The starting design is an antibody Fv, a heavy and a light variable domain, with no reliably predicted position on its target, the protein DsrB from Rouxiella badensis. Every structure and binding effect here is computed, and none is measured.

Target: MGQIMKVNDLVTVKTDGGVRREGTVLEVETFYEGVMYLVALEDYPAGIWFFNESQSKDGTFVEPRDA

Starting design: VH: EVKLVESGPELKKPGETVKISCKASGFTSSVYYMNWVKQAPGKGLKWMGWIFARTLKPTYADDFKGRFAFSLETSASTAYLQINNLKNEDTATYFCARLDPFTTSMDYWGQGTTLTVSS VL: DIVMTQAPATLSVTPGDRVSLSCRASQSIGSELYWYQQKSHESPRLLLKYASTLASGIPSRFSGSGSGSDFTLTINSVEPEDVGMYYCQNLYSGPITFGGGTKLEIK

Co-folded model of the target and the binder:
Amino acid sequence: MGQIMKVNDLVTVKTDGGVRREGTVLEVETFYEGVMYLVALEDYPAGIWFFNESQSKDGTFVEPRDA
Amino acid sequence: EVKLVESGPELKKPGETVKISCKASGFTSSVYYMNWVKQAPGKGLKWMGWIFARTLKPTYADDFKGRFAFSLETSASTAYLQINNLKNEDTATYFCARLDPFTTSMDYWGQGTTLTVSS
Amino acid sequence: DIVMTQAPATLSVTPGDRVSLSCRASQSIGSELYWYQQKSHESPRLLLKYASTLASGIPSRFSGSGSGSDFTLTINSVEPEDVGMYYCQNLYSGPITFGGGTKLEIK
């Protein structure tokens, strides 16, 4: 099962620079092409949108922290 | 009922350290940013930074990098502001304020802690 | 950092007046603007979020408008209890910044 995260889940996100950052899911939007997550970070309470492509090896930006 | 209660007034001398507490009650979520806001006598509001409750990572405004430290004791729902090496210019009222990232607003404020630093 | 500029510094009004307080951002912030009221010897209270949405429990005589870099708080009919300081605040990018405040007082 592709793992779809939920609002309030603690996750990690792939950022430039190679270090994954911790965040909290604020919104989840499901599309044919994949799932978009609005993720709050320690310095971005309004959140940043990340996209996990449904069929991608390199399109998984958001992962569960406790997985 | 969501409520923030800060510790009482402080009278300090230059060079000392103070630790102000902000106890939260009525919160059901660990997803919030506890902000600290300084207001010098007769002056406006100045944002000092926040600590993200879920990761316990602080973010400091540029003017507050150094002598200032934010922490959060999650088991007691209490945020702390520590100011080291106190200076006369630290005389102010310090507010804690919860920012809810789901509404992006500071909807709850503590009553303020008055700090006086004088020789 | 985004600089928030409020005008006027002081408004002296009569109860019942319609008044407008200005807040200008040094760059576009969309609608990521918040208004706070601070009465004497009290903590700030959230009035408006997203430039125009009333916070819970705030009387309908308060309203907000604007987007981009120019924002206005309007009090349709000022009441004596509205005396105090009014601050705008951004949360668009980077650090939170507050405007310098507008003092509302009764003649």
């Amino acid at each position: 099962m592709g793992q779809i995260m939920k609002v309030n889940d603690l996750v990690t996100v792939k950022t430039d620079g190679g270090v994954r950052r911790e965040g909290t899911v604020l919104e989840v939007e499901t599309f044919y092409e994949g799932v978009m997550y609005l993720v709050a970070l320690e310095d971005y309470p309004a959140g940043i949108w990340f996209f996990n492509e449904s069929q991608s090896k390199d399109g998984t930006f958001v992962e569960p922290r406790d997985a | 009922e969501v409520k923030l209660v800060e510790s009482g007034p402080e009278l300090k001398k230059p060079g000392e350290t103070v630790k102000i507490s902000c106890k939260a009650s009525g919160f059901t979520s660990s997803v919030y940013y506890m902000n600290w806001v300084k207001q010098a006598p007769g002056k406006g509001l100045k944002w000092m930074g926040w600590i993200f409750a879920r990761t316990l990572k602080p973010t400091y405004a540029d003017d507050f990098k150094g002598r200032f430290a934010f922490s959060l004791e999650t088991s007691a729902s209490t945020a702390y502001l520590q100011i080291n090496n106190l200076k006369n210019e630290d005389t102010a009222t310090y507010f804690c304020a919860r920012l809810d990232p789901f509404t992006t607003s500071m909807d709850y404020w503590g009553q303020g802690t008055t700090l006086t630093v004088s020789s | 950092d985004i600089v928030m500029t409020q005008a006027p510094a002081t408004l002296s009004v009569t109860p019942g007046d319609r008044v407008s307080l200005s807040c200008r951002a040094s760059q576009s912030i969309g609608s990521e603007l918040y208004w706070y009221q601070q009465k004497s010897h009290e903590s700030p209270r959230l009035l408006l979020k997203y430039a125009s949405t009333l916070a819970s429990g705030i009387p309908s005589r308060f309203s907000g408008s604007g987007s981009g870099s120019d924002f206005t708080l309007t009090i349709n009919s000022v009441e004596p209890e509205d005396v105090g300081m009014y601050y705008c605040q951004n949360l668009y990018s980077g650090p939170i910044t507050f405007g310098g405040g507008t003092k509302l007082e009764i003649k």

Residues are numbered sequentially along each chain, without an antibody numbering scheme. The starting design is the current lead until a variant displaces it.

## Heavy F52L

Problem: Heavy F52, in CDR-H2, has no dependable contacts. Would leucine be worth keeping here?

Solution: No, predicted binding declines. The smaller, nonaromatic side chain leaves the placement unresolved, so contacts cannot explain why.

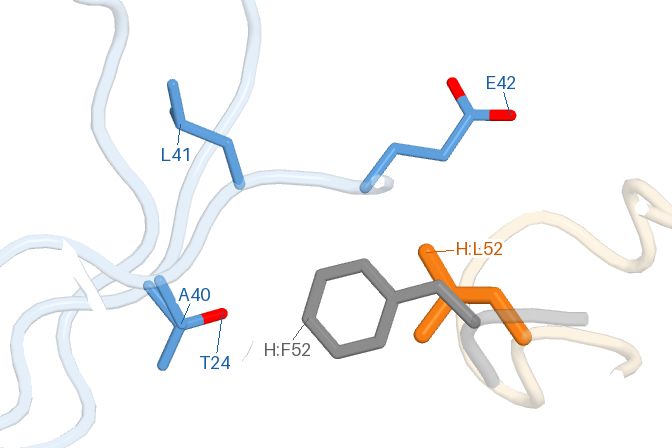
Heavy F52L near target T24, A40, L41 and E42, with the old side chain gray, the new one orange and the target blue. Dashes in these pictures mark polar contacts in a single prediction; the text follows the consensus of the predictions, so the two can differ.

## Heavy Y33N

Problem: Heavy Y33, in CDR-H1, has no established partner. Is asparagine enhancing, neutral or detrimental?

Solution: Detrimental, by prediction. A broad ring gives way to a short amide, and the docking remains uncertain.

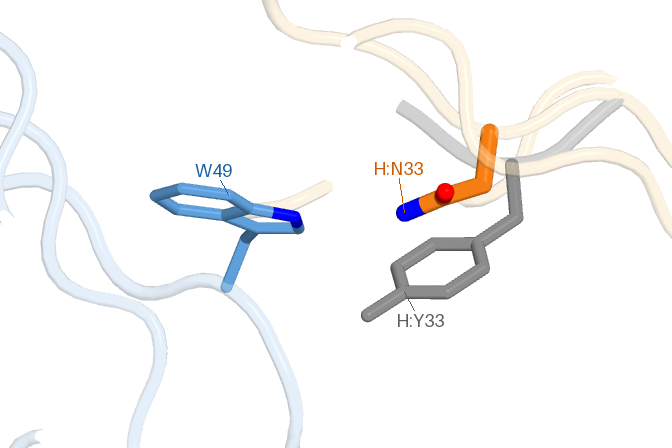
Heavy Y33N near target W49, with the old binder laid onto the new pose.

## Heavy P101M

Problem: What heavy P101 touches from CDR-H3 is unclear. How would you describe the impact of methionine?

Solution: Negative, the prediction suggests. No trustworthy interface emerges, though removing proline may loosen the loop.

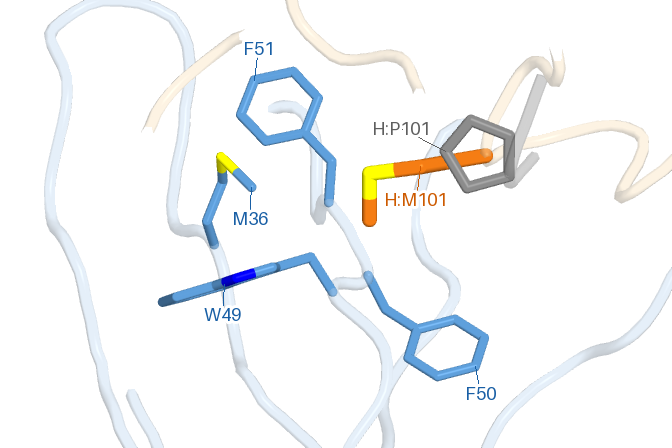
Heavy P101M near target M36, W49, F50 and F51, with the old binder overlaid on the new pose.

## Heavy L99I

Problem: Heavy L99, in CDR-H3, has no assignable contacts. Does isoleucine leave affinity intact?

Solution: No, predicted affinity drops. The side chain keeps its size but branches nearer the backbone, and no reliable complex shows why that matters.

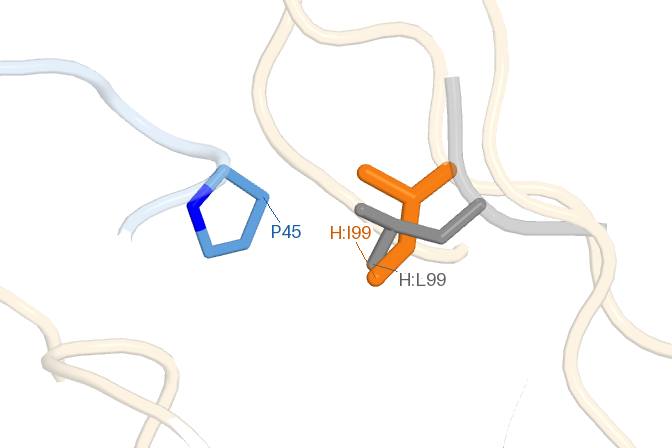
Heavy L99I beside target P45.

## Heavy L99G

Problem: With heavy L99 still unplaced, would glycine make the complex more or less stable?

Solution: Less stable, as modelled. Glycine removes the side chain and frees the backbone, but any contacts remain unknown.

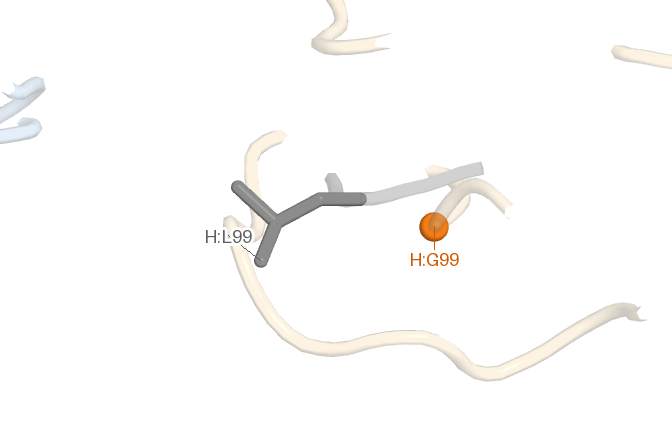
Heavy L99G, with the old binder laid onto the new pose and no target residue close enough to draw.

## Heavy L99P

Problem: Proline would restrict the backbone at heavy L99, whose partners are undetermined. Is this variant better than the current lead, worse or the same?

Solution: Worse in predicted binding, again without a credible pose. Since both freeing and restricting the backbone lose ground, leucine's own shape may matter.

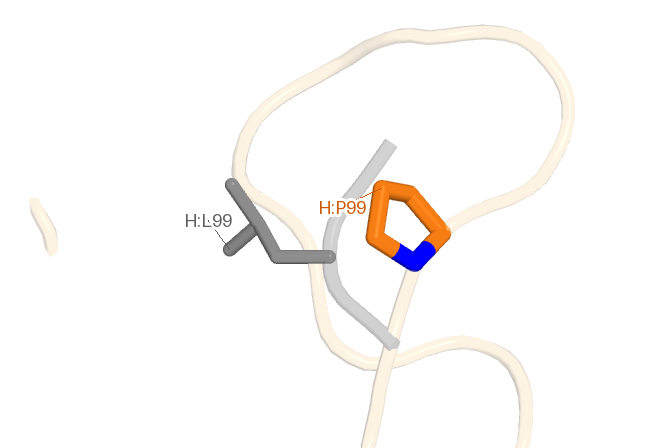
Heavy L99P, with the old binder overlaid on the new pose and no target residue within drawing range.

## Heavy P101R

Problem: Heavy P101 has no known partner. Would a long, positively charged arginine be worth adopting?

Solution: No, computed binding weakens, and the pose stays doubtful. As with methionine, losing proline's constraint may be the cost.

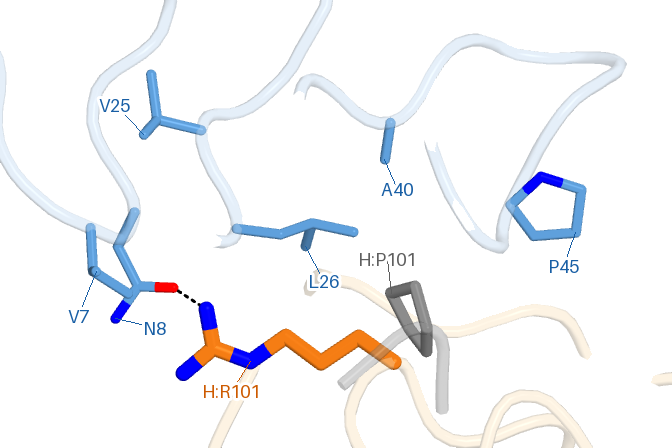
Heavy P101R among target V7, N8, V25, L26, A40 and P45.

## Heavy W50Q

Problem: Heavy W50, in CDR-H2, has no settled contacts. How would you classify the effect of glutamine?

Solution: Detrimental to predicted affinity. A large aromatic surface disappears, but there is no dependable interface to interpret.

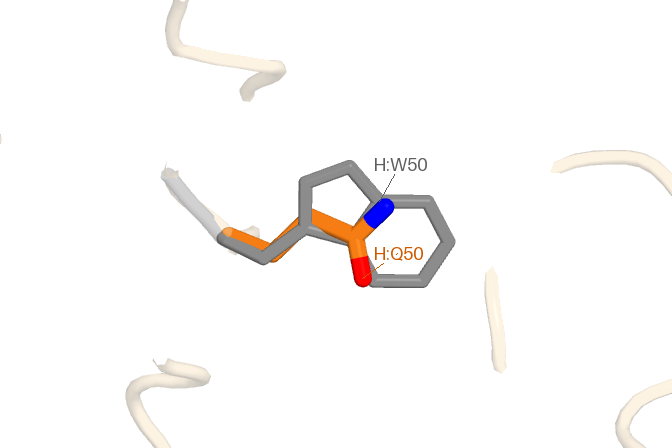
Heavy W50Q, with the old binder laid onto the new pose and no target residue near enough to show.

## Heavy R54V

Problem: Heavy R54, also in CDR-H2, has no identifiable partner. What impact would valine have?

Solution: Positive, most likely: predicted binding improves, and the antibody takes a definite position. Heavy V54 rests against target L10, while its backbone hydrogen-bonds to target R65. A compact hydrophobic group probably suits that leucine better than a long charged one, which R65 might also repel. This variant becomes the current lead.

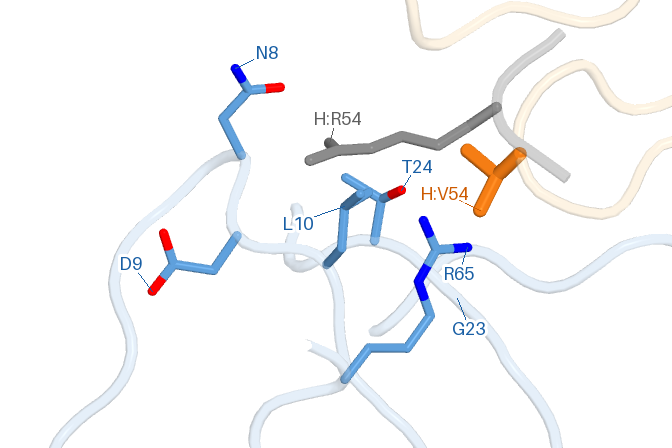
Heavy R54V near target L10, T24 and R65.

## Heavy F52R

Problem: In the current lead, heavy F52 lies against target A40, L41 and E42. Does arginine preserve affinity?

Solution: No, predicted affinity falls sharply, and the pose becomes unreliable. Arginine could in principle pair with E42, but with leucine also unfavorable earlier, this spot seems to prefer a flat aromatic ring.

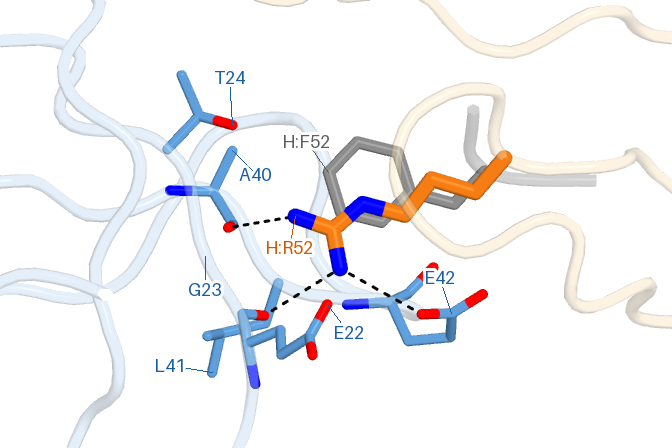
Heavy F52R near target A40, L41 and E42.

## Heavy V31T

Problem: Heavy V31, in CDR-H1, packs against target T24. Would threonine make the complex more or less stable?

Solution: More stable, by prediction. Heavy T31 keeps the packing and adds a hydrogen bond to T24, plausibly because it offers a hydroxyl within a valine-like shape. The gain comes although heavy V54 loses its backbone bond to target R65 and heavy T55 loses touch with target E22. The current lead now carries heavy R54V/V31T.

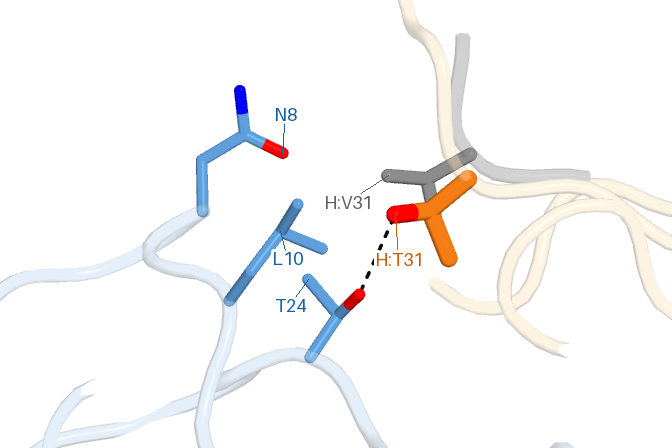
Heavy V31T beside target N8, L10 and T24.

## Heavy Y33N in the current lead

Problem: Heavy Y33 now contacts target L41, E42 and P45, and hydrogen-bonds to the L41 backbone. Is asparagine better, worse or the same in this setting?

Solution: Far worse in predicted binding, with no dependable pose left. Asparagine can form hydrogen bonds, but is probably too short to cover this target loop.

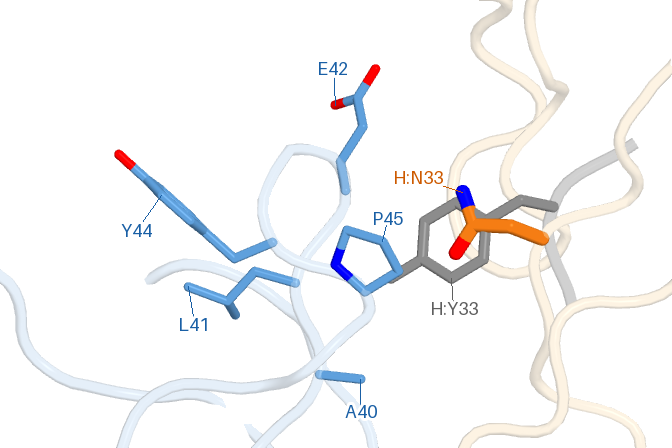
Heavy Y33N near target L41, E42, Y44 and P45.

## Heavy Y33F

Problem: Phenylalanine keeps the ring that heavy Y33 lays against target L41, E42 and P45, but lacks the hydroxyl bonded to L41. Is it worth keeping?

Solution: Not especially; predicted binding barely changes. Heavy F33 retains all three packing partners without the hydrogen bond, and heavy V54 picks up target G23. Taken with asparagine, this suggests that the ring matters more than the hydroxyl. Tyrosine stays.

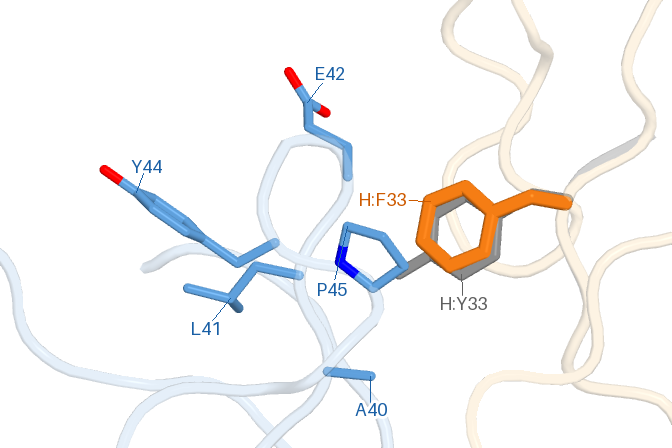
Heavy Y33F beside target L41, E42, Y44 and P45.

## Heavy L99M

Problem: Heavy L99 now sits against target P45. Is methionine enhancing, neutral or detrimental?

Solution: Strongly detrimental in the prediction, and the placement becomes uncertain. Methionine is hydrophobic too, but longer and unbranched. Together with the earlier mutations here, this points to a need for leucine's particular shape.

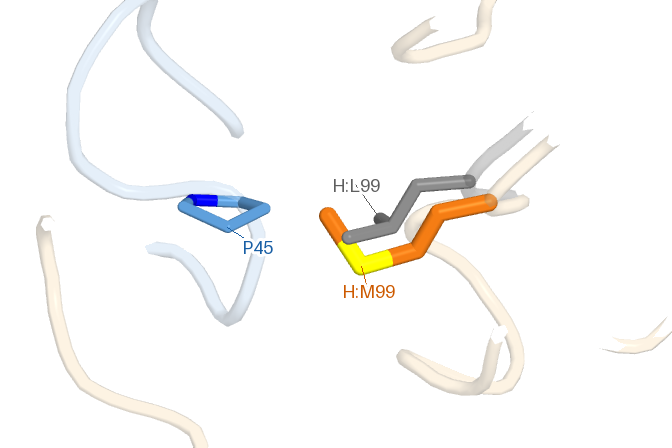
Heavy L99M next to target P45.

## Heavy V54I

Problem: Heavy V54 touches target L10. How would you describe the impact of isoleucine, one carbon larger?

Solution: Negligible for predicted binding. Heavy I54 touches target E22 as well as L10, with no evident benefit. Either branched hydrophobic residue seems adequate, and the current lead keeps valine.

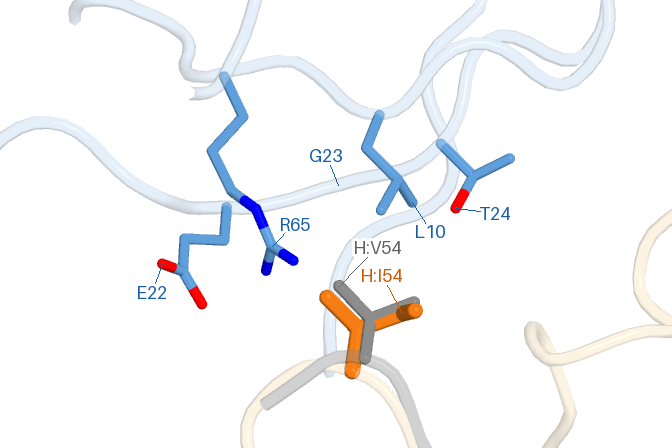
Heavy V54I near target L10, E22 and R65.

## Heavy F102R

Problem: Heavy F102, in CDR-H3, nestles against target V7, N8 and L26. Does affinity hold with arginine?

Solution: No, computed affinity drops steeply, and the antibody can no longer be placed reliably. The valine and leucine of this patch probably welcome a nonpolar ring and offer little to a charge.

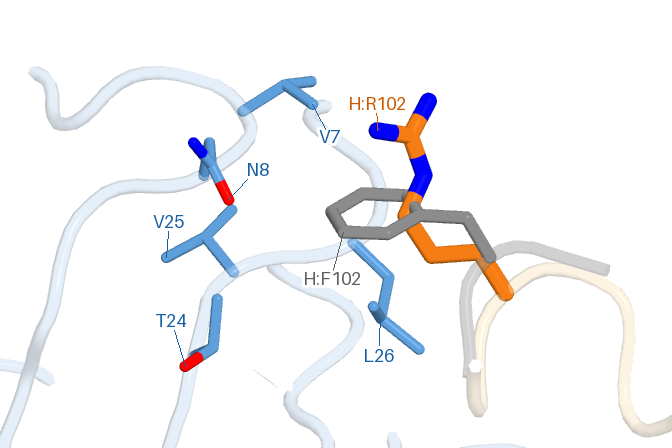
Heavy F102R near target V7, N8 and L26, with the variant laid onto the earlier design's pose.

## Heavy T104Q

Problem: Heavy T104, in CDR-H3, contacts target A46. With glutamine, is the complex more or less stable?

Solution: More stable, as computed. Heavy Q104 still touches A46 and adds a hydrogen bond to the backbone of target P45. Its longer side chain probably reaches a carbonyl that threonine cannot. The mutation is carried forward.

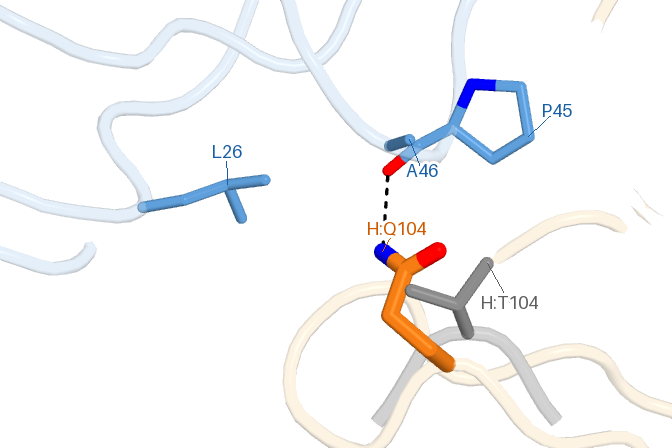
Heavy T104Q beside target L26, P45 and A46.

## What DsrB wants from a binder

The best design overall carries heavy V31T/R54V/T104Q and is predicted to bind far better than the start, though its modelled interface is only moderately certain.

Final design: VH: EVKLVESGPELKKPGETVKISCKASGFTSSTYYMNWVKQAPGKGLKWMGWIFAVTLKPTYADDFKGRFAFSLETSASTAYLQINNLKNEDTATYFCARLDPFTQSMDYWGQGTTLTVSS VL: DIVMTQAPATLSVTPGDRVSLSCRASQSIGSELYWYQQKSHESPRLLLKYASTLASGIPSRFSGSGSGSDFTLTINSVEPEDVGMYYCQNLYSGPITFGGGTKLEIK

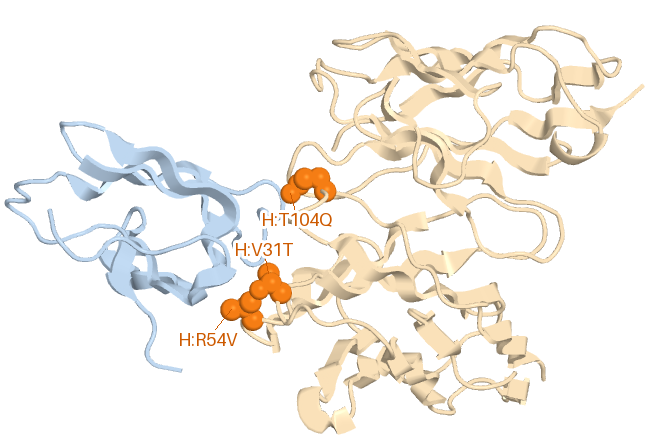
The final complex, with the target pale blue, the binder pale orange and the mutated side chains as orange spheres.

The heavy chain carries the modelled interface, and the light chain is never varied. Along the target loop from L41 to A46, the predictions favor aromatic rings at heavy 33, 50 and 52, and leucine at heavy 99 against P45. Heavy Y33 and W50 also hydrogen-bond to the backbones of target L41 and E42, respectively, although the tyrosine's bond appears dispensable.

Beside that loop, they favor heavy P101 against target L26, heavy F102 against target V7, N8 and L26, and valine or isoleucine at heavy 54 against target L10. The favored polar additions keep existing packing while adding a hydrogen bond: heavy T31 to target T24, and heavy Q104 to the target P45 backbone.

The predictions argue against arginine at heavy 52, 54, 101 and 102, against trading the tested rings for smaller nonaromatic side chains, and against replacing heavy L99 even with similar hydrophobic residues. The evidence at heavy 50 and 101 is weaker, since it comes only from variants without a reliable pose.